Antibody variants against the iron-sulfur cluster assembly protein CyaY

Our target is CyaY from Azotobacter vinelandii: MSLTEARFHELIDDLQQNVEDVFEDSDLDVDLENSAGVLSVRFENGSQLILSRQEPLRQLWLAARSGGFHFDYDEAGGRWICDASGDSLGELLARVTLEQIGEELEFPEL

Our starting binder is an antibody Fv: VH: QVTLVESGGGVVQPGRSLRLSCAFSGFSLSTESVGVGWIRQAPGKGLEWVAHIYFVDDKYYNPALKSRFTISRDNSKNTLYLQMNSLRAEDTAVYFCARIEWQNDFLFDYWGQGTTVTVSS VL: DIQMTQSPSFLSASVGDRVSITCKASQDIKHYVAWYQQKPGKAPKLLIHFASTLQSGVPDRFSGSGSGTDFTLTISSLQPEDFATYYCQQYYSTPWTFGQGTKLEIK

Backbone model:
Amino acid sequence: MSLTEARFHELIDDLQQNVEDVFEDSDLDVDLENSAGVLSVRFENGSQLILSRQEPLRQLWLAARSGGFHFDYDEAGGRWICDASGDSLGELLARVTLEQIGEELEFPEL
Amino acid sequence: QVTLVESGGGVVQPGRSLRLSCAFSGFSLSTESVGVGWIRQAPGKGLEWVAHIYFVDDKYYNPALKSRFTISRDNSKNTLYLQMNSLRAEDTAVYFCARIEWQNDFLFDYWGQGTTVTVSS
Amino acid sequence: DIQMTQSPSFLSASVGDRVSITCKASQDIKHYVAWYQQKPGKAPKLLIHFASTLQSGVPDRFSGSGSGTDFTLTISSLQPEDFATYYCQQYYSTPWTFGQGTKLEIK
Repeated sequence: MSLTEARFHELIDDLQQNVEDVFEDSDLDVDLENSAGVLSVRFENGSQLILSRQEPLRQLWLAARSGGFHFDYDEAGGRWICDASGDSLGELLARVTLEQIGEELEFPEL
Repeated sequence: QVTLVESGGGVVQPGRSLRLSCAFSGFSLSTESVGVGWIRQAPGKGLEWVAHIYFVDDKYYNPALKSRFTISRDNSKNTLYLQMNSLRAEDTAVYFCARIEWQNDFLFDYWGQGTTVTVSS
Repeated sequence: DIQMTQSPSFLSASVGDRVSITCKASQDIKHYVAWYQQKPGKAPKLLIHFASTLQSGVPDRFSGSGSGTDFTLTISSLQPEDFATYYCQQYYSTPWTFGQGTKLEIK
């Protein structure tokens, strides 16, 4: 069942808030910015994670040092799934954070 | 303004080596989710991806070329390099340098004009 | 490796015509297709990414469609500056591969 526009934005707003909370609750010195529906996480080493929304496709896009990742929402599982690899957003965020700054963070079911 | 300028092309004999350079400006590999790479085009033929490099020196190669070609960069000079060894006639092509950027889904959005490599006895 | 097959290899058309160029992938690549325009002696120009998303500054007469294995670039009303060679590219998996190109010529 495809997402409505309103539900899509609610889901993205929720995931962005969850990601912000993980970084805010950490001991890490990061610069968080959420502007025009785009969440940017900038690390001290200058690298970034960027979470943006692609409304026509109902997708979440993650830009990381290693590349771009595109996620569809899995209604049955209640989380975002990478369309190419099948990884969840939480798994991929943990992986790219470890790759970029050497820190192991836990992300909720996303 | 984003610019990329290739150099180092020329005529070389088979089996020799050649190093291409790409001077770029208008962006920084050290602070952005960007990359730079090489694409080549043989005379009268289509495009072939060669290699690219991301922010923290993550390198990706066309498997057919990986044994002979090495991509590298010098951030202090805003320069990308392609070291090409054991050159063959089929390596004859125009070699383009191009930028990769997150807003364009990590596709090649800005290209240089290319430098020509001719491998001929 | 994923093969990208373009059709036709050559297309002859007049200014004002609507033209379409197709690209077929050897396997399901979801939406991971880009389209490039290349004029003689020039570098390629990115027109479309993710099958249908138009690059900033590209005229509205260009559009892309398709998913899975079959993709189409459409030019709704040809202009003189549109006569060029067009390439599709998959970026679903490495190695990234291009179609063989479609040369669009003045009739």

The site lies mostly on CyaY's strands, where Ile50, Trp61 and Ala63 offer nonpolar surface among the polar Gln48, Gln59 and His70. Loops add the charged Arg65 and Asp83. Antibody residues carry HC or LC, for heavy or light chain, and unprefixed residues are CyaY's. Numbering is sequential along each chain.

All structures and outcomes here come from computational prediction, not measurement. Each trial is built on, and compared with, the best design so far, which we call the parent.

Trial 1 pairs HC Thr31→Leu with LC His49→Phe, and predicted affinity is far lower. In the parent, HC Thr31 grazes Gly46 and LC His49 rests against Trp61. Both changes remove polar groups, but the variant has no reliable pose, and we cannot separate their effects.

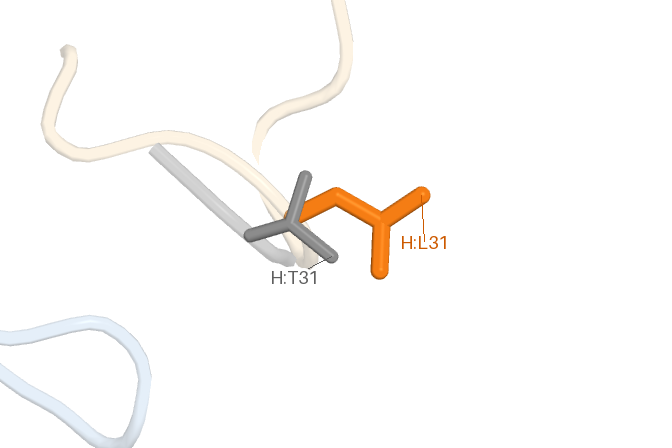
HC Thr31→Leu, with the parent overlaid on the new pose; old side chains are gray, new ones orange and target residues blue, though none is near enough to appear here. Throughout, dashed lines are the polar contacts of just the one model drawn; the description keeps to bonds found in a majority of the models.

Trial 2 makes HC Glu32→Ser, HC Ser33→Thr and LC His49→Tyr. The predicted effect is slightly positive. Where HC Glu32 only brushes Gln48, the serine sits against Ser47 and hydrogen-bonds to the Gln48 backbone. HC Thr33 turns a marginal contact with Ile50 into packing, plausibly through its extra methyl group. LC Tyr49, a framework residue, keeps the Trp61 contact, while HC Phe55 loses its contact with Ser47. Small hydroxyl side chains may suit this strand, though no change is tested alone. All three carry forward.

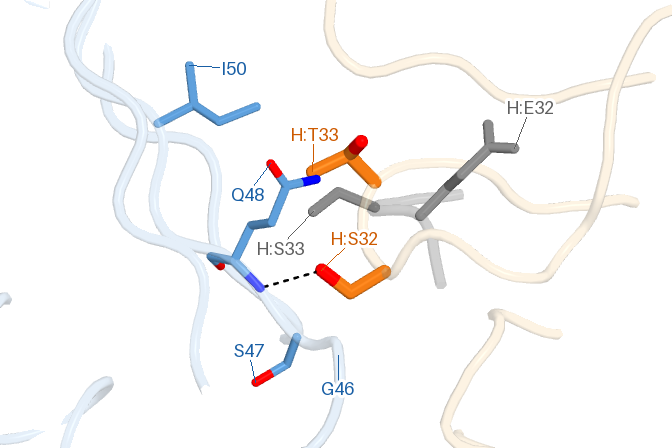
HC Glu32→Ser and HC Ser33→Thr beside CyaY's Gly46, Ser47, Gln48 and Ile50.

Trial 3, HC Trp102→Phe with LC Tyr49→His, is predicted to destabilize the complex greatly. The parent's HC Trp102, in CDR-H3, covers Ile50 and Ala63, and LC Tyr49 meets Trp61. The variant cannot be placed with confidence. Since the starting design accommodates LC His49, suspicion falls on the smaller ring at HC 102.

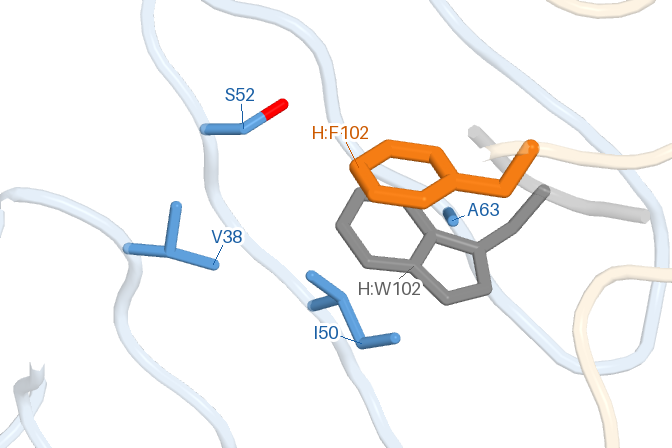
HC Trp102→Phe with CyaY's Val38, Ile50, Ser52 and Ala63.

Trial 4 makes one change, HC Tyr60→Gln, and the predicted effect is strongly negative. This CDR-H2 tyrosine only skims Arg65 and Ser66, and the variant's pose is uncertain, so the contacts do not explain the result. Perhaps the ring supports its own loop.

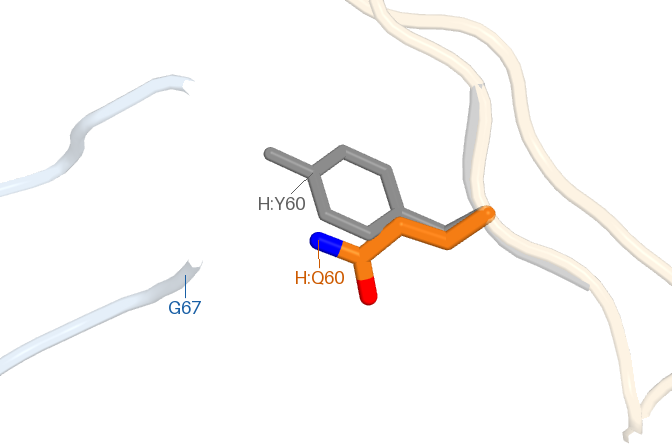
HC Tyr60→Gln near CyaY's Gly67, with the parent overlaid on the new pose.

In trial 5, HC Phe106→Leu and LC Phe50→Trp give a much lower predicted affinity. In the parent, HC Phe106 lies over Ala63, Gly67 and Gly68, and LC Phe50 fits against Leu57, Trp61 and His70. No dependable pose emerges for the variant. Leucine may cover the flat glycine surface poorly, or tryptophan may crowd its neighbors.

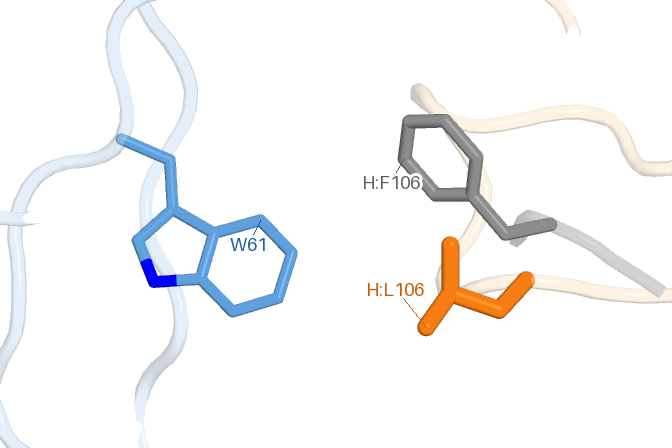
HC Phe106→Leu near CyaY's Trp61, with the parent overlaid on the new pose.

Trial 6 combines HC Val56→Glu and HC Trp102→Ile, and is predicted to destabilize the complex severely. HC Val56 touches Arg65, so an acid there looks chemically reasonable, but isoleucine removes the broad ring over Ile50 and Ala63. Without a trustworthy pose, we cannot say whether the glutamate reaches the arginine.

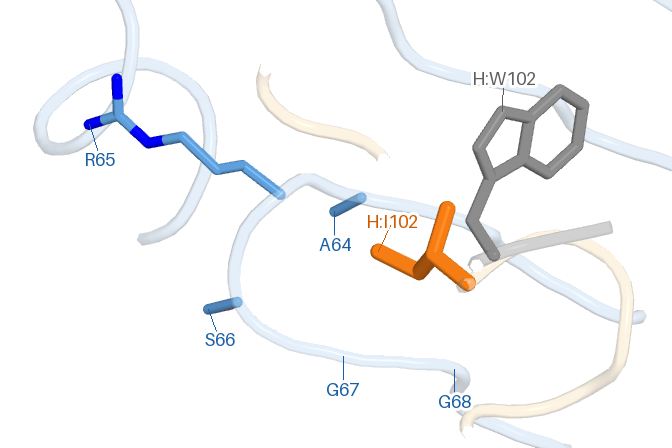
HC Trp102→Ile near CyaY's Ala64 through Gly68, with the parent overlaid on the new pose.

Trial 7 brings HC Trp102→Met and LC Tyr49→His, with a large negative predicted effect. The parent's contacts at stake are with Ile50, Ala63 and Trp61, and the new arrangement is unresolved. Methionine is nonpolar but flexible, which suggests that hydrophobicity alone may not replace a rigid indole.

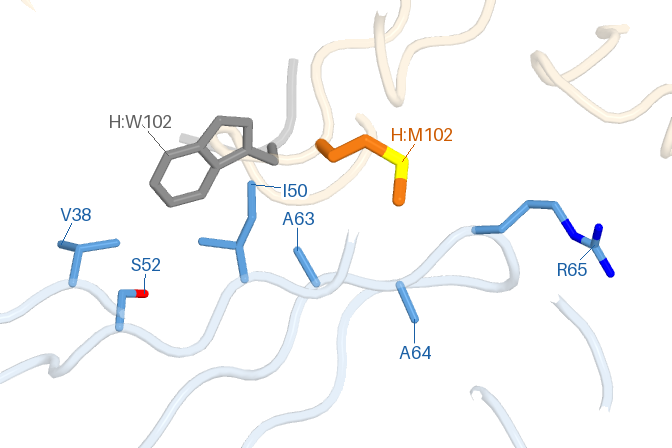
HC Trp102→Met with CyaY residues including Val38, Ile50, Ser52 and Ala63.

Trial 8 makes LC His31→Arg and LC Phe50→Tyr, and predicted affinity is far higher. LC Tyr50 keeps the ring's contacts with Leu57, Trp61 and His70, also meets Gln59, and hydrogen-bonds to Gln59 and Asp83. Its hydroxyl seems well suited to the polar rim of this aromatic patch. LC His31 has no consistent target contact, and the arginine just reaches Leu57. The tyrosine offers the clearer explanation, but the gain belongs to the pair, and both enter the parent.

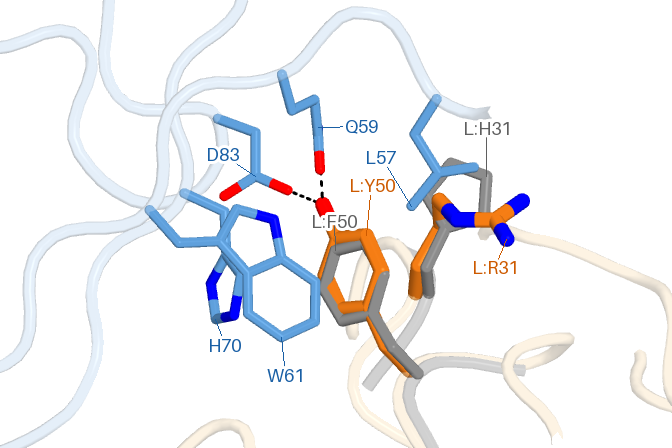
LC Phe50→Tyr and LC His31→Arg with CyaY's Leu57, Gln59, Trp61, His70 and Asp83.

Trial 9, LC Arg31→Val, is predicted to destabilize the complex greatly. The variant has no reliable pose, which losing a glancing contact with Leu57 hardly explains. Histidine and arginine both permit a defined complex, so a nonpolar, beta-branched residue may disturb CDR-L1.

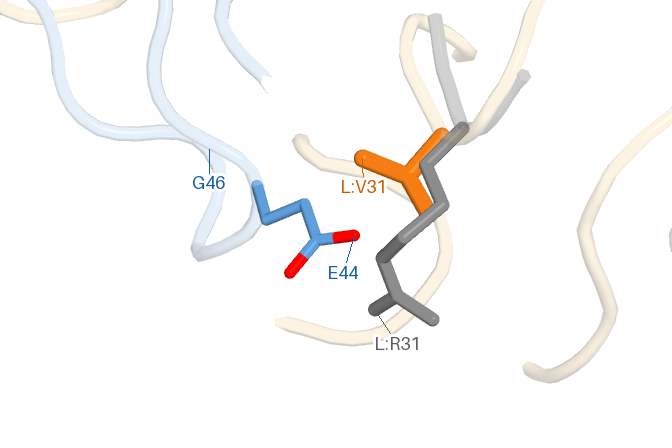
LC Arg31→Val near CyaY's Glu44 and Gly46, with the parent overlaid on the new pose.

Trial 10 takes HC Trp102→Ile by itself, and predicted affinity is much lower. Isoleucine still touches Ile50 and Ala63, but the antibody shifts. HC Phe106 leaves Gly67 and Gly68, HC Val56 trades Arg65 for Gly46, and HC Phe55 moves against Gln48 and Ile50. We can infer that the tryptophan's size and shape help seat the surrounding loops.

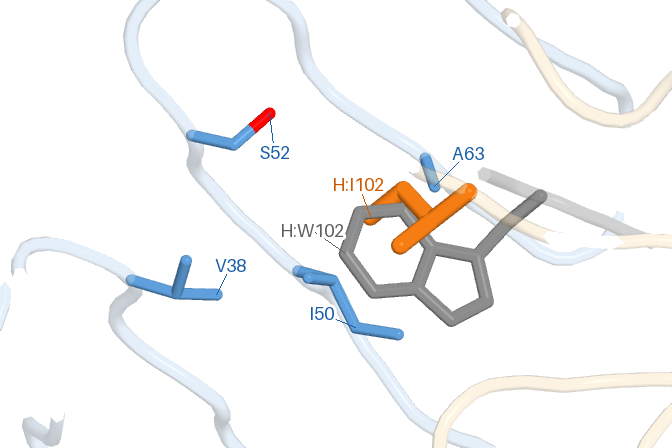
HC Trp102→Ile with CyaY's Val38, Ile50, Ser52 and Ala63.

Trial 11 pairs HC Val56→Asp with HC Phe106→Tyr, and is predicted to stabilize the complex. The aspartate replaces simple packing against Arg65 with a salt bridge, joining the one from HC Asp58. HC Tyr106 keeps the ring over Ala63, Gly67 and Gly68 and adds a hydrogen bond to the Ala64 backbone. Elsewhere, HC Thr31 gains a hydrogen bond to the Gly46 backbone, and HC Thr33 gains one to Gln48. Either change, or both, may account for the result, and both carry forward.

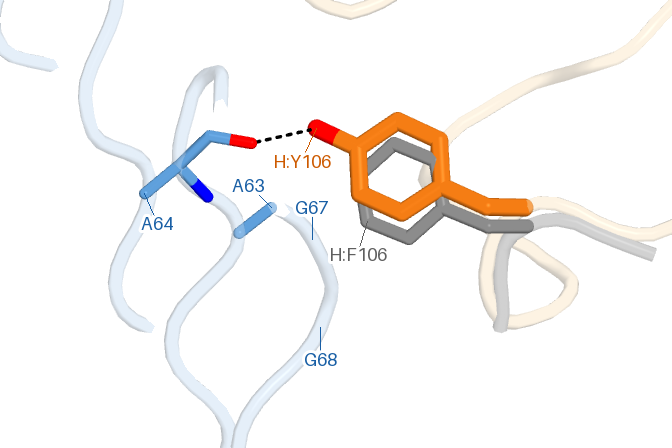
HC Phe106→Tyr with CyaY's Ala63, Ala64, Gly67 and Gly68.

Trial 12 makes HC Thr33→Lys, HC Asp58→Glu and HC Trp102→Asp. The predicted effect is strongly negative. In the parent, HC Thr33 engages Gln48 and Ile50, HC Asp58 pairs with Arg65, and HC Trp102 covers Ile50 and Ala63. The variant's placement is uncertain. Charges beside nonpolar Ile50 are probably costly, and we cannot judge the longer acid at HC 58 separately.

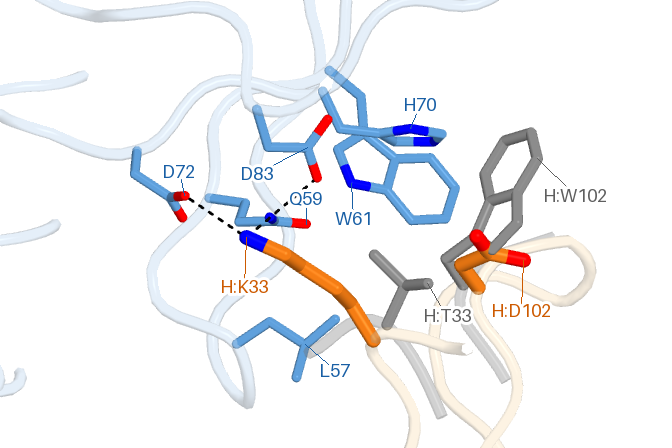
HC Thr33→Lys and HC Trp102→Asp near CyaY residues including Leu57, Trp61, His70 and Asp83, with the parent overlaid on the new pose.

In trial 13, HC Trp102→Phe and HC Tyr106→Phe leave predicted affinity far lower. HC Phe102 still meets Ile50 and Ala63 and also touches Gln48. HC Phe106 keeps its packing but cannot hydrogen-bond to Ala64. Hydrogen bonds to Gly46 and Gln48 pass from HC Thr31 to HC Ser32. The smaller ring and the missing hydroxyl may both contribute.

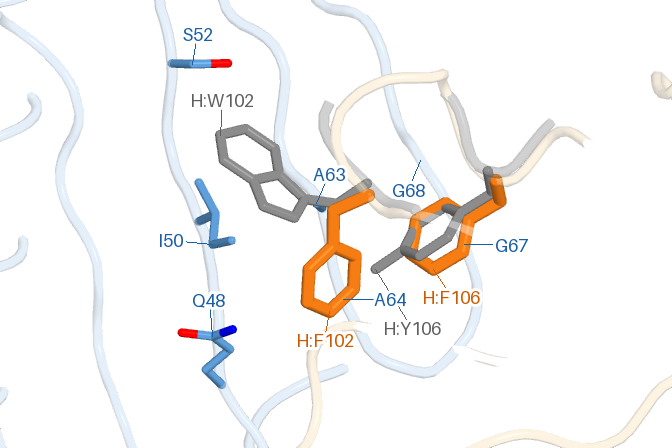
HC Trp102→Phe and HC Tyr106→Phe with CyaY residues including Gln48, Ile50, Ala63, Ala64 and Gly67.

Trial 14 combines HC Trp102→Ile with LC Lys30→Tyr, and is predicted to destabilize the complex greatly. Both replacements keep the old partners: Ile50 and Ala63 for the isoleucine, Ala84 for the tyrosine. However, HC Thr31 gives up Gly46 and Gln48 for a hydrogen bond to Arg42, and HC Thr33 settles against Ser47 and Gln48. Given trial 10, the isoleucine is the likelier cause.

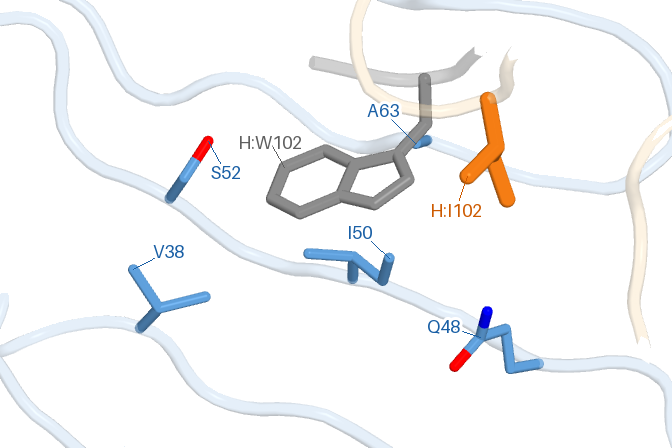
HC Trp102→Ile with CyaY's Val38, Gln48, Ile50, Ser52 and Ala63.

The top-ranked variant is therefore that of trial 11, with predicted affinity far above that of the start. It carries HC Glu32→Ser, HC Ser33→Thr, HC Val56→Asp, HC Phe106→Tyr, LC His31→Arg, LC His49→Tyr and LC Phe50→Tyr.

Here is its sequence: VH: QVTLVESGGGVVQPGRSLRLSCAFSGFSLSTSTVGVGWIRQAPGKGLEWVAHIYFDDDKYYNPALKSRFTISRDNSKNTLYLQMNSLRAEDTAVYFCARIEWQNDYLFDYWGQGTTVTVSS VL: DIQMTQSPSFLSASVGDRVSITCKASQDIKRYVAWYQQKPGKAPKLLIYYASTLQSGVPDRFSGSGSGTDFTLTISSLQPEDFATYYCQQYYSTPWTFGQGTKLEIK

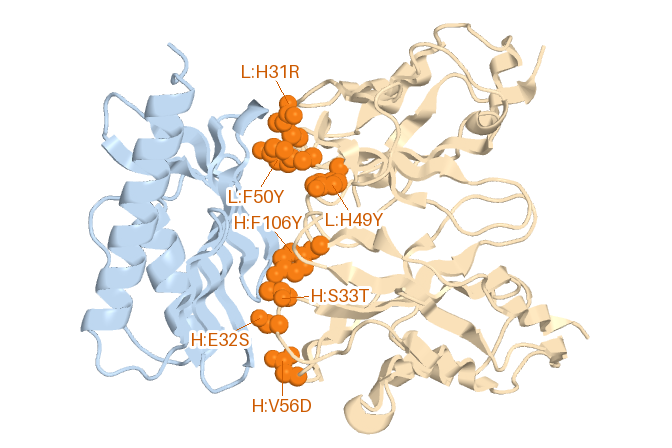
The whole final complex, with CyaY pale blue, the antibody pale orange and side chains that differ from the start as orange spheres.

So what does CyaY want from a binder? The predictions favor tryptophan at HC 102, over Ile50 and Ala63. They favor tyrosines at HC 106 and LC 50, which keep aromatic packing while adding hydrogen bonds, the first to the Ala64 backbone and the second to Gln59 and Asp83. They also favor aspartates at HC 56 and HC 58 around Arg65, and small hydroxyl residues at HC 31 to 33 along Gly46 to Ile50. HC Asp105, LC Tyr32 and LC Tyr49 complete the modelled interface around Trp61 and His70. Several of these preferences rest on changes made together.

The predictions argue against smaller or charged residues at HC 102, although only isoleucine is tested alone. They also disfavor glutamine in place of HC Tyr60 and valine in place of LC Arg31, a reminder that a residue with little target contact is not necessarily free to change.